# Editing a minibinder against the SCD domain of cohesin SA-1

The target was the SCD domain of human SA-1, a subunit of the cohesin complex that holds sister chromatids together. The site was a mostly helical surface bearing aromatic, aliphatic and charged side chains.

Target sequence: FVHRYRDAIAEIRAICIEEIGVWMKMYSDAFLNDSYLKYVGWTLHDRQGEVRLKCLKALQSLYTNRELFPKLELFTNRFKDRIVSM

Starting minibinder, 73 residues: SEEEKREILREYRGIARQRIKIARSALEELDEIAEENPDDEEVQKTVREDKRQIRRFIRMFNDALRIIAEKLQ

Here is the predicted structure of the unmutated complex.
Amino acid sequence: FVHRYRDAIAEIRAICIEEIGVWMKMYSDAFLNDSYLKYVGWTLHDRQGEVRLKCLKALQSLYTNRELFPKLELFTNRFKDRIVSM
Amino acid sequence: SEEEKREILREYRGIARQRIKIARSALEELDEIAEENPDDEEVQKTVREDKRQIRRFIRMFNDALRIIAEKLQ
């Protein structure tokens, strides 16, 4: 029971962060900013490993586009800290 | 192109609405779990934490819907 409910809720959080990652990459002017990166930061500490993994994969996708690096600079420092705590 | 960006925004609008609907259903399920386990403090704490995160995503998608609406005008 508890396991099933946790799986369903974790899946929703994973889908949501995955979508935000796509939006930040594809429409960075609107979505790649500190307000939306805050949601990424919170999700890096998610209690469920799969949610954290989806969050990291979304960030990895953003770093494949070098034009986005200036918008990611402040978060890059925080990202290294988040990886260490995972 | 500009028209390609507008079509993507229309797709995102649909996705945001769907995700909000699903997230609201998850809040209802969490409420049921809490009601079924009124004296279990660990369950109550977990439900509150999950609801907080779900509400953050709902707020985020609602904010995105506002941004999308402004850009499609």

All structures and outcomes here were computed rather than measured, so every effect on binding should be read as a prediction. Each mutant was made from the best design so far and compared with it. Edits always refer to the binder, and target residues are identified as such.

## 1. Tyr12Phe/Val43Ile/Ala64Gly

With Tyr12Phe/Val43Ile/Ala64Gly, predicted affinity rose sharply. The starting design had no reliable placement on the target, but this mutant did. In helix 1, Phe12 lay against target Trp23 and Phe31. In helix 2, Ile43 met target Val2, and the Gly64 backbone hydrogen-bonded to target Tyr36.

Removing a hydroxyl may have suited the aromatic patch, and removing a methyl may have let helix 2 approach, although no edit was tested alone. All three were carried forward.

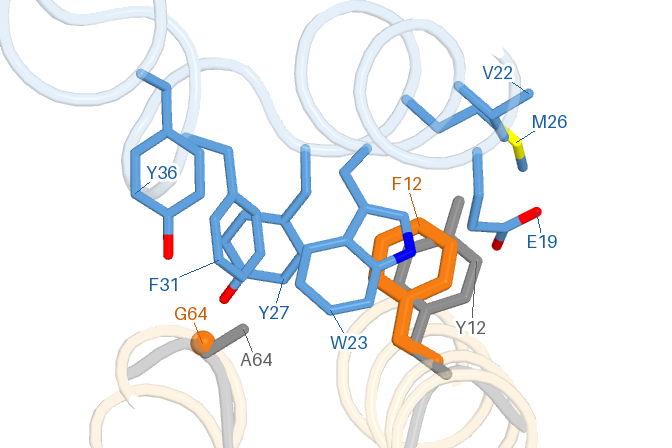
Tyr12Phe and Ala64Gly near target Trp23, Phe31 and Tyr36, with old side chains gray, new ones orange and target residues blue. Dashes in these pictures mark polar contacts in a single prediction; the description keeps to bonds found in a majority of the models.

## 2. Lys45Glu

Lys45Glu, in helix 2, was expected to reduce affinity. Neither side chain touched the target consistently. Elsewhere, binder Leu30 exchanged its contact with target Ile9 for a backbone hydrogen bond to target Tyr5, and binder Glu42 paired with target Arg4. These shifts did not explain the decline, and Lys45 stayed.

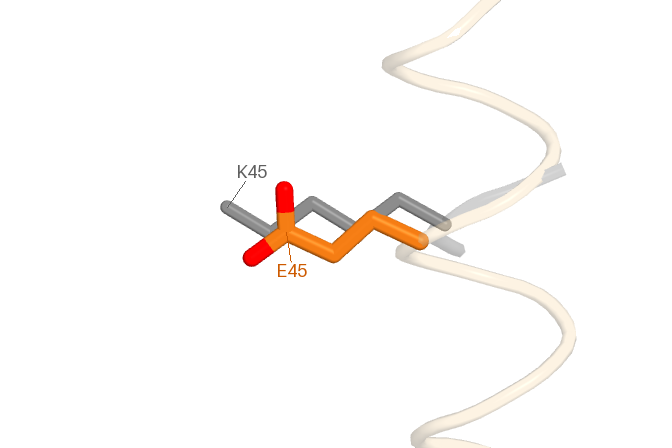
Lys45Glu, with no target residue near enough to be drawn.

## 3. Ile67Tyr

Ile67Tyr was predicted to destabilize the complex severely. Ile67, in helix 2, had rested against target Phe31, whereas the mutant could not be placed with confidence. The larger, hydroxyl-bearing ring probably fitted poorly where a compact hydrocarbon had been, and the edit was dropped.

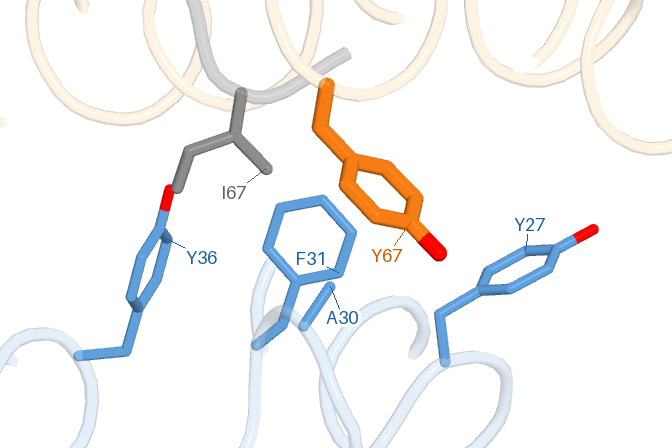
Ile67Tyr beside target Tyr27, Ala30, Phe31 and Tyr36.

## 4. Phe12Asp/Gly64Leu

Predicted affinity probably fell with Phe12Asp/Gly64Leu. Asp12 hydrogen-bonded to target Tyr27, replacing the packing against target Trp23 and Phe31. Leu64 now touched those aromatic residues but lacked the backbone bond to target Tyr36.

The binder shifted, gaining a salt bridge to target Arg4 but losing helix 1 contacts and bringing its Asp50 near the like charge of target Asp7. Neither edit was kept.

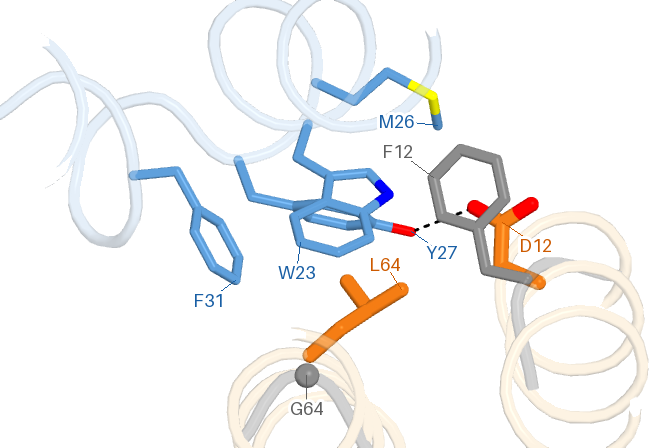
Phe12Asp/Gly64Leu near target Trp23, Tyr27 and Phe31, with the old binder laid onto the new pose.

## 5. Arg56Met/Phe61Trp

Arg56Met/Phe61Trp was expected to reduce affinity greatly, and no dependable binding mode remained. In helix 2, Arg56 had lain against target Tyr39 and Trp42, while Phe61 had nestled among target Cys16, Glu19, Ile20 and Trp23. Tryptophan may have been too bulky, and methionine lacked the positive charge that aromatic faces attract. Both edits were discarded.

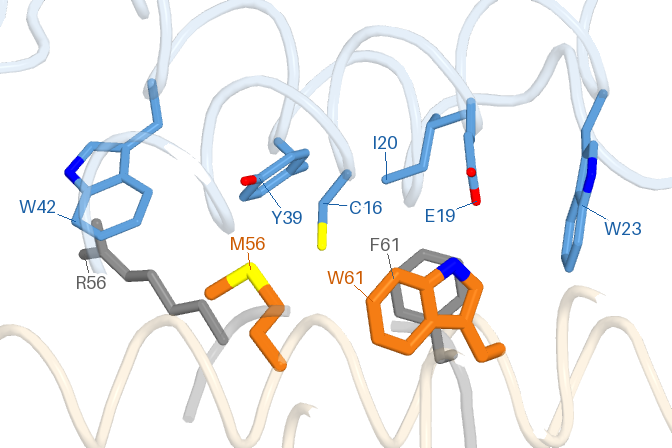
Arg56Met/Phe61Trp with target Cys16, Ile20, Trp23, Tyr39 and Trp42.

## 6. Ile33Tyr/Lys71Leu

Ile33Tyr/Lys71Leu left predicted affinity essentially unchanged. Position 33, in helix 1, switched from target Tyr5 to target Val2. Position 71, in helix 2, kept its contact with target Tyr27 but lost target Ala30. Binder Arg19 gained packing against target Cys16, while binder Asp50 lost its salt bridge to target Arg47. Gains and losses may have balanced, and the best design so far stood.

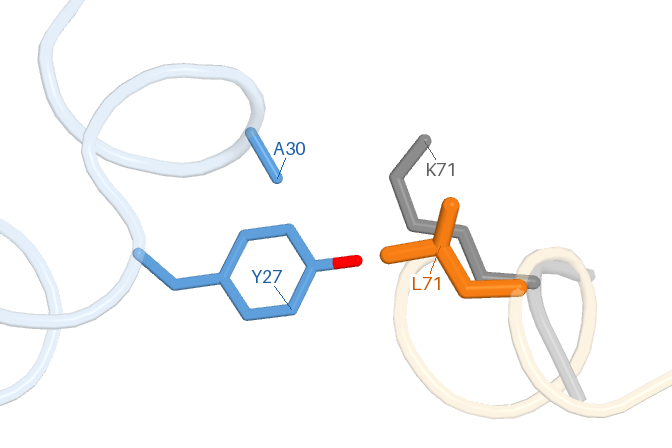
Lys71Leu beside target Tyr27 and Ala30.

## 7. Phe12Leu/Phe57Arg

Predicted affinity fell steeply with Phe12Leu/Phe57Arg, and the binder's position became uncertain. Phe12 had touched target Trp23 and Phe31, and Phe57, in helix 2, had covered target Arg13, Cys16 and Ile17. Arginine would bring charge onto a partly nonpolar patch beside another arginine, while leucine offered less surface than a ring. Either could have been responsible, and both were rejected.

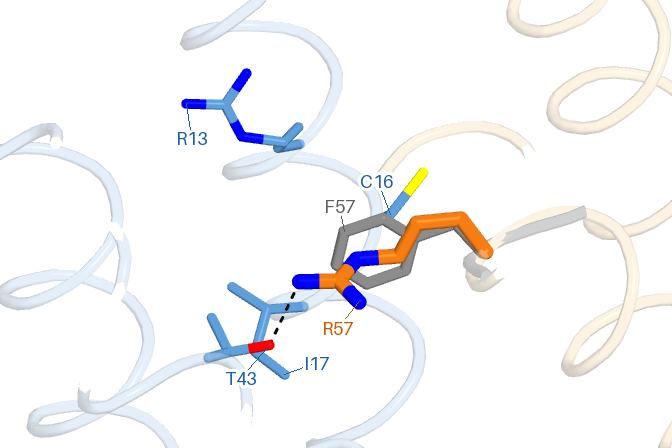
Phe57Arg near target Arg13, Cys16, Ile17 and Thr43.

## 8. Arg19Met/Ala26Phe/Ile68Ala

Arg19Met/Ala26Phe/Ile68Ala was predicted to destabilize the complex strongly, leaving no credible placement. In helix 1, Arg19 had contacted target Ile15, and Ala26 had grazed target Ile9 and Ile12. Ile68, in helix 2, had brushed target Trp23 and Phe31. Crowding at position 26, lost charge at 19 and lost bulk at 68 were all plausible causes. None of the edits was retained.

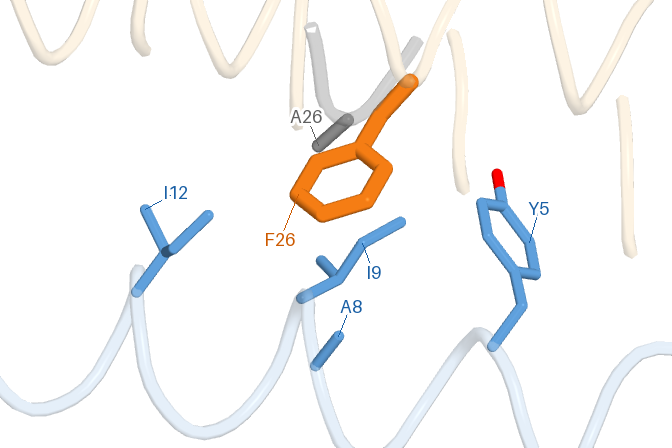
Ala26Phe near target Tyr5, Ala8, Ile9 and Ile12.

## 9. Val47Ile/Arg56Glu

The helix 2 pair Val47Ile/Arg56Glu was expected to reduce affinity sharply. Val47 had made no consistent contact, whereas Arg56 had leaned on target Tyr39 and Trp42. A carboxylate would probably suit those electron-rich rings poorly, though an effect of Ile47 could not be excluded. The mutant had no well-defined interface and was set aside.

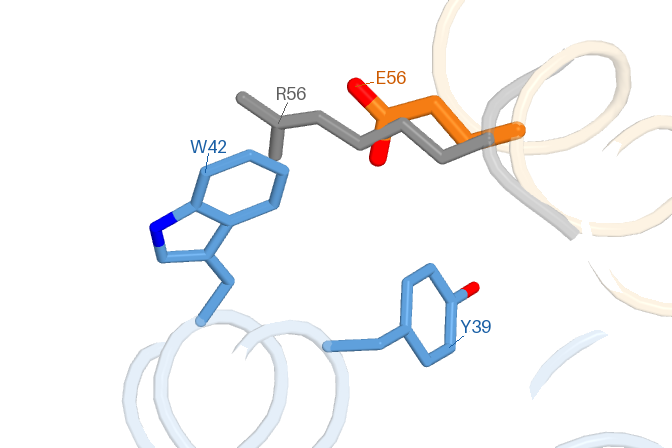
Arg56Glu beside target Tyr39 and Trp42.

## 10. Ile15Ala

Ile15Ala, in helix 1, was expected to enhance affinity greatly. Alanine still touched target Glu19, as isoleucine had. In addition, binder Arg19 now packed against target Cys16, and binder Ile68 against target Trp23. Trimming a branched hydrocarbon beside a charged residue probably let the binder settle more closely. This mutant became the best design so far.

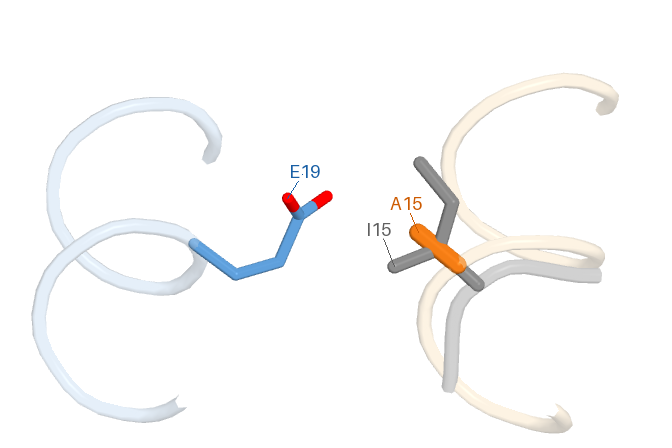
Ile15Ala beside target Glu19.

## 11. Phe61Ile

Phe61Ile caused a large fall in predicted affinity. The ring had fitted among target Cys16, Glu19, Ile20 and Trp23, and without it the binder had no reliable placement. Isoleucine is also hydrophobic, so the result suggested that the reach and flat shape of phenylalanine mattered. Phe61 stayed.

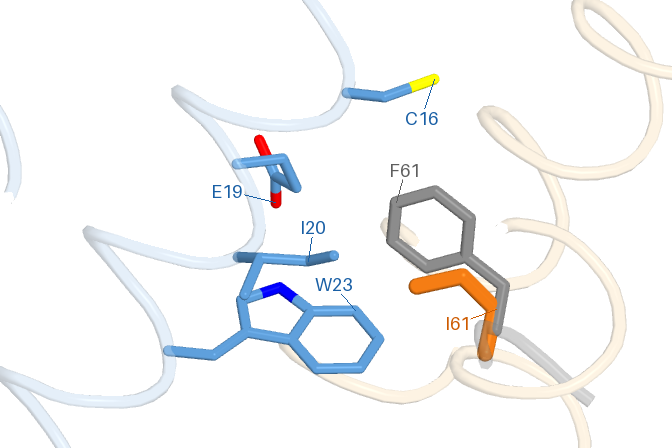
Phe61Ile among target Cys16, Glu19, Ile20 and Trp23.

## 12. Asp50Leu/Met60Glu

Asp50Leu/Met60Glu, in helix 2, was predicted to destabilize the complex severely. Asp50 had touched target Ile9 and formed salt bridges with target Arg13 and Arg47. Met60 had rested among target Ile20, Tyr36 and Tyr39. Removing charge from a basic patch and adding it to a hydrophobic one could each explain why no clear binding mode survived. Both edits were dropped.

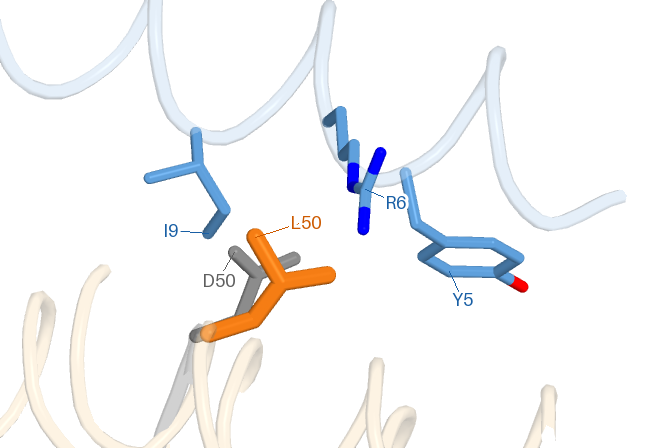
Asp50Leu near target Tyr5, Arg6 and Ile9, with the old binder laid onto the new pose.

## 13. Phe12Ser

With Phe12Ser, predicted affinity fell sharply. Phe12 had contacted target Val22, Trp23 and Phe31, whereas serine touched and hydrogen-bonded to target Tyr27. Binder Ile8 and Leu9 gained backbone bonds to that tyrosine, but binder Arg19 lost its salt bridge to target Glu19. The new polar contacts apparently could not replace aromatic packing, and Phe12 was retained.

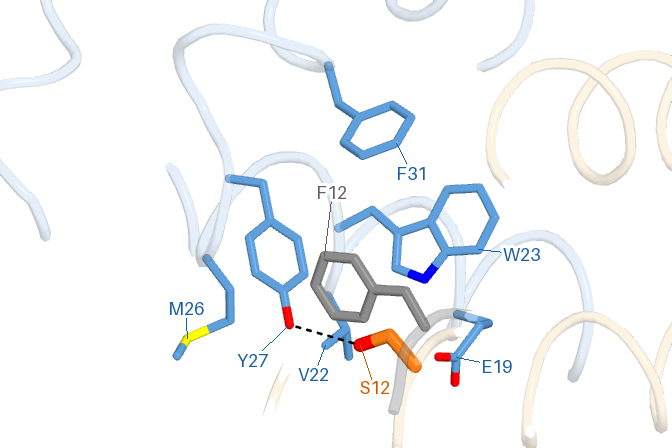
Phe12Ser near target Val22, Trp23, Tyr27 and Phe31.

## 14. Arg56Lys

Arg56Lys was expected to reduce affinity. Lysine preserved the charge and the packing against target Tyr39 and Trp42. Elsewhere, despite gains such as a salt bridge to target Arg4, binder Asp50 left target Ile9 and binder Ile68 left target Trp23. Arginine's flat guanidinium group may have suited the rings better, though the contacts did not settle this. Arg56 stayed.

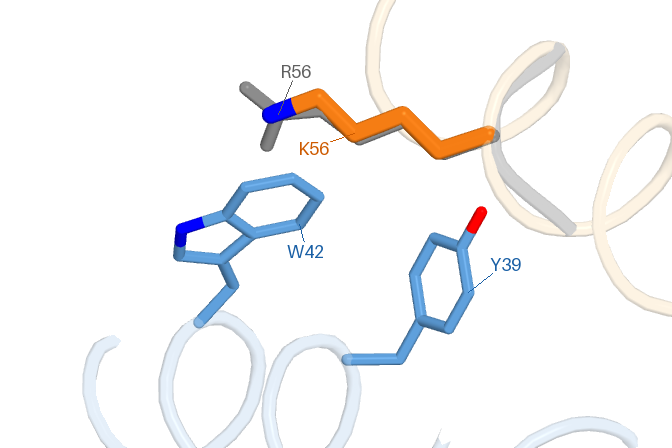
Arg56Lys beside target Tyr39 and Trp42.

## 15. Thr46Ile/Met60Thr

Predicted affinity fell greatly with Thr46Ile/Met60Thr, and the interface became uncertain. In helix 2, Thr46 had only skimmed target Arg6 and Arg47, while Met60 had reached target Ile20, Tyr36 and Tyr39. Short, polar threonine probably could not fill the methionine's place, although the edits were not separated. Neither was kept.

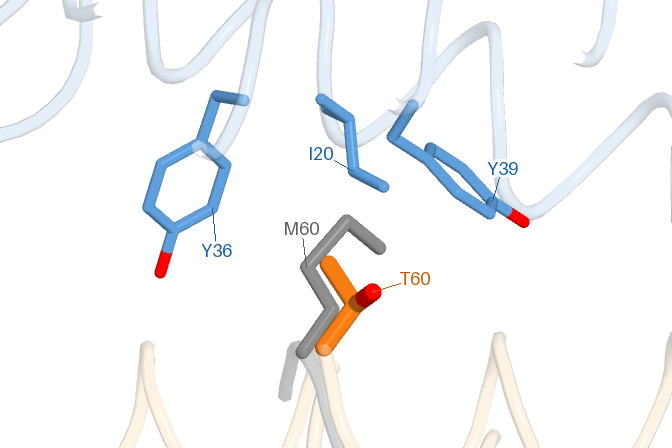
Met60Thr near target Ile20, Tyr36 and Tyr39.

## 16. Lys5Trp

Lys5Trp, in helix 1, was predicted to destabilize the complex strongly. Tryptophan kept the contact with target Tyr27 and added target Met26, and polar contacts appeared along helix 2. However, binder Ile8 lost target Met26, and binder Phe12 lost target Val22 and Phe31. The bulky ring seemingly displaced more valuable packing, and the edit was rejected.

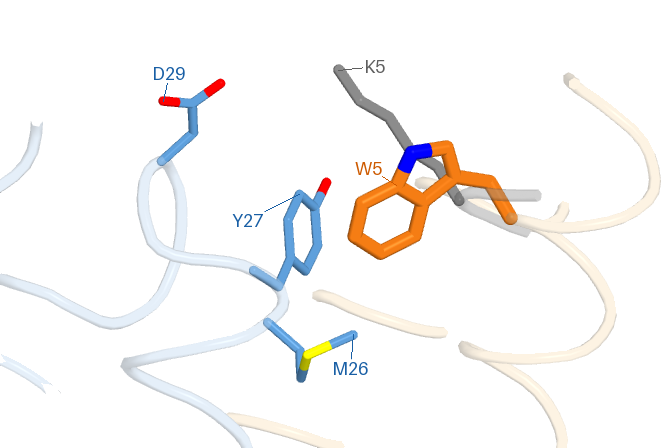
Lys5Trp near target Met26, Tyr27 and Asp29.

## 17. Ala15Asn/Glu49Tyr/Phe61Ser

Ala15Asn/Glu49Tyr/Phe61Ser was expected to reduce affinity greatly, with no convincing placement remaining. Ala15 had touched target Glu19, Glu49 in helix 2 had paired with target Arg47, and Phe61 had filled the space by target Ile20 and Trp23. Given mutant 11, losing the ring may have been enough, though added bulk and lost charge could have contributed. All three edits were discarded.

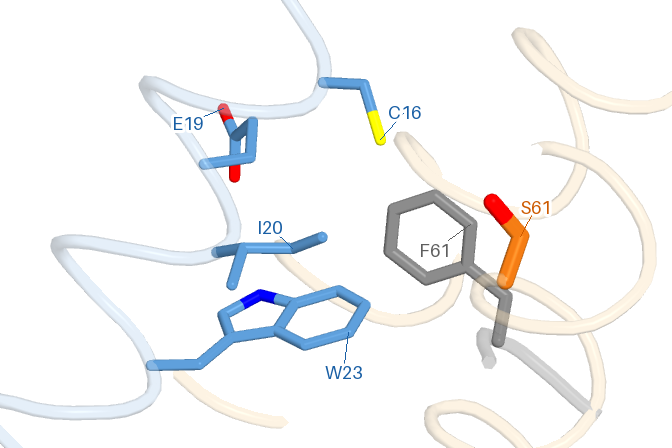
Phe61Ser among target Cys16, Glu19, Ile20 and Trp23.

## 18. Arg19Lys/Ala23Leu

Predicted affinity rose slightly with Arg19Lys/Ala23Leu, both in helix 1. Lys19 kept the salt bridge to target Glu19 and the contact with target Cys16, and also touched target Ile15. Ala23 had lacked a regular partner, but Leu23 reached target Ile12 and Cys16. The extra nonpolar packing probably helped, although neither edit could be credited alone. Both were carried forward.

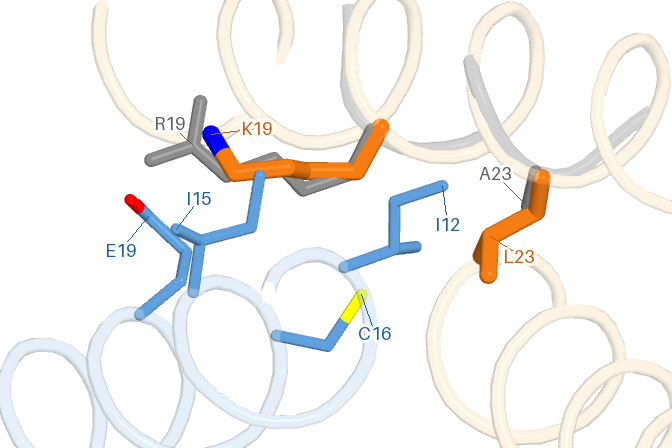
Arg19Lys/Ala23Leu near target Ile12, Ile15, Cys16 and Glu19.

## 19. Lys19Phe/Gly64Met/Lys71Val

Lys19Phe/Gly64Met/Lys71Val was predicted to destabilize the complex severely, and the binder could no longer be placed reliably. Phenylalanine could not preserve the salt bridge from Lys19 to target Glu19. Methionine may have crowded the spot where the Gly64 backbone met target Tyr36, and valine may have fallen short of target Tyr27 and Ala30, which Lys71 had touched. The edits were not kept.

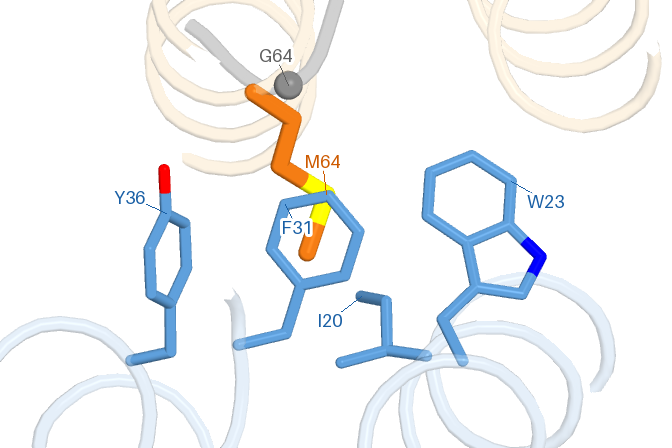
Gly64Met near target Ile20, Trp23, Phe31 and Tyr36.

## The final design

Mutant 18 was the best overall, with predicted affinity far above that of the start. It carried Tyr12Phe/Ile15Ala/Arg19Lys/Ala23Leu/Val43Ile/Ala64Gly, and its interface was modelled with confidence.

Final sequence: SEEEKREILREFRGAARQKIKILRSALEELDEIAEENPDDEEIQKTVREDKRQIRRFIRMFNDGLRIIAEKLQ

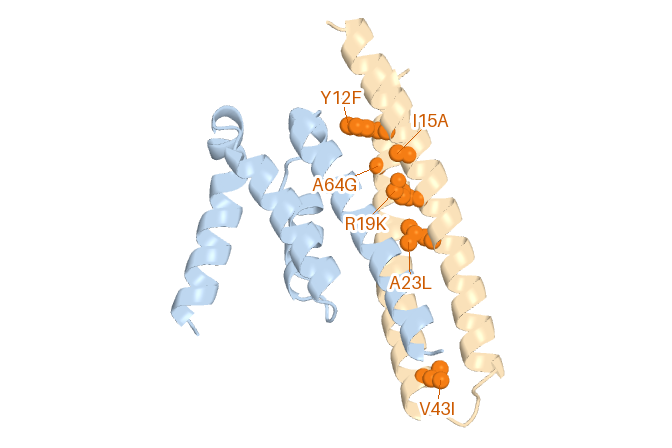
The final complex, with the target pale blue, the binder pale orange and side chains that differ from the start as orange spheres.

## What this target wants from a binder

The predictions favored two helices presenting a closely fitted hydrophobic face. Single edits gave the clearest support to binder Phe12 against target Val22, Trp23 and Phe31, binder Phe61 against target Cys16, Ile20 and Trp23, and binder Ile67 against target Phe31. Combined edits also suggested keeping binder Phe57, Met60 and Leu23 as nonpolar contacts.

Small side chains were favored nearby: alanine at binder position 15 and, less certainly, glycine at 64. Among charged binder residues, arginine was preferred at 56 beside target Tyr39 and Trp42. The best models also kept a cation at 19 opposite target Glu19 and an aspartate at 50 opposite target Arg13 and Arg47.

The predictions argued against shrinking the central phenylalanines, making hydrophobic contacts polar, and placing large rings at binder positions 5 or 67. New contacts were not favored when they came at the expense of the central packing.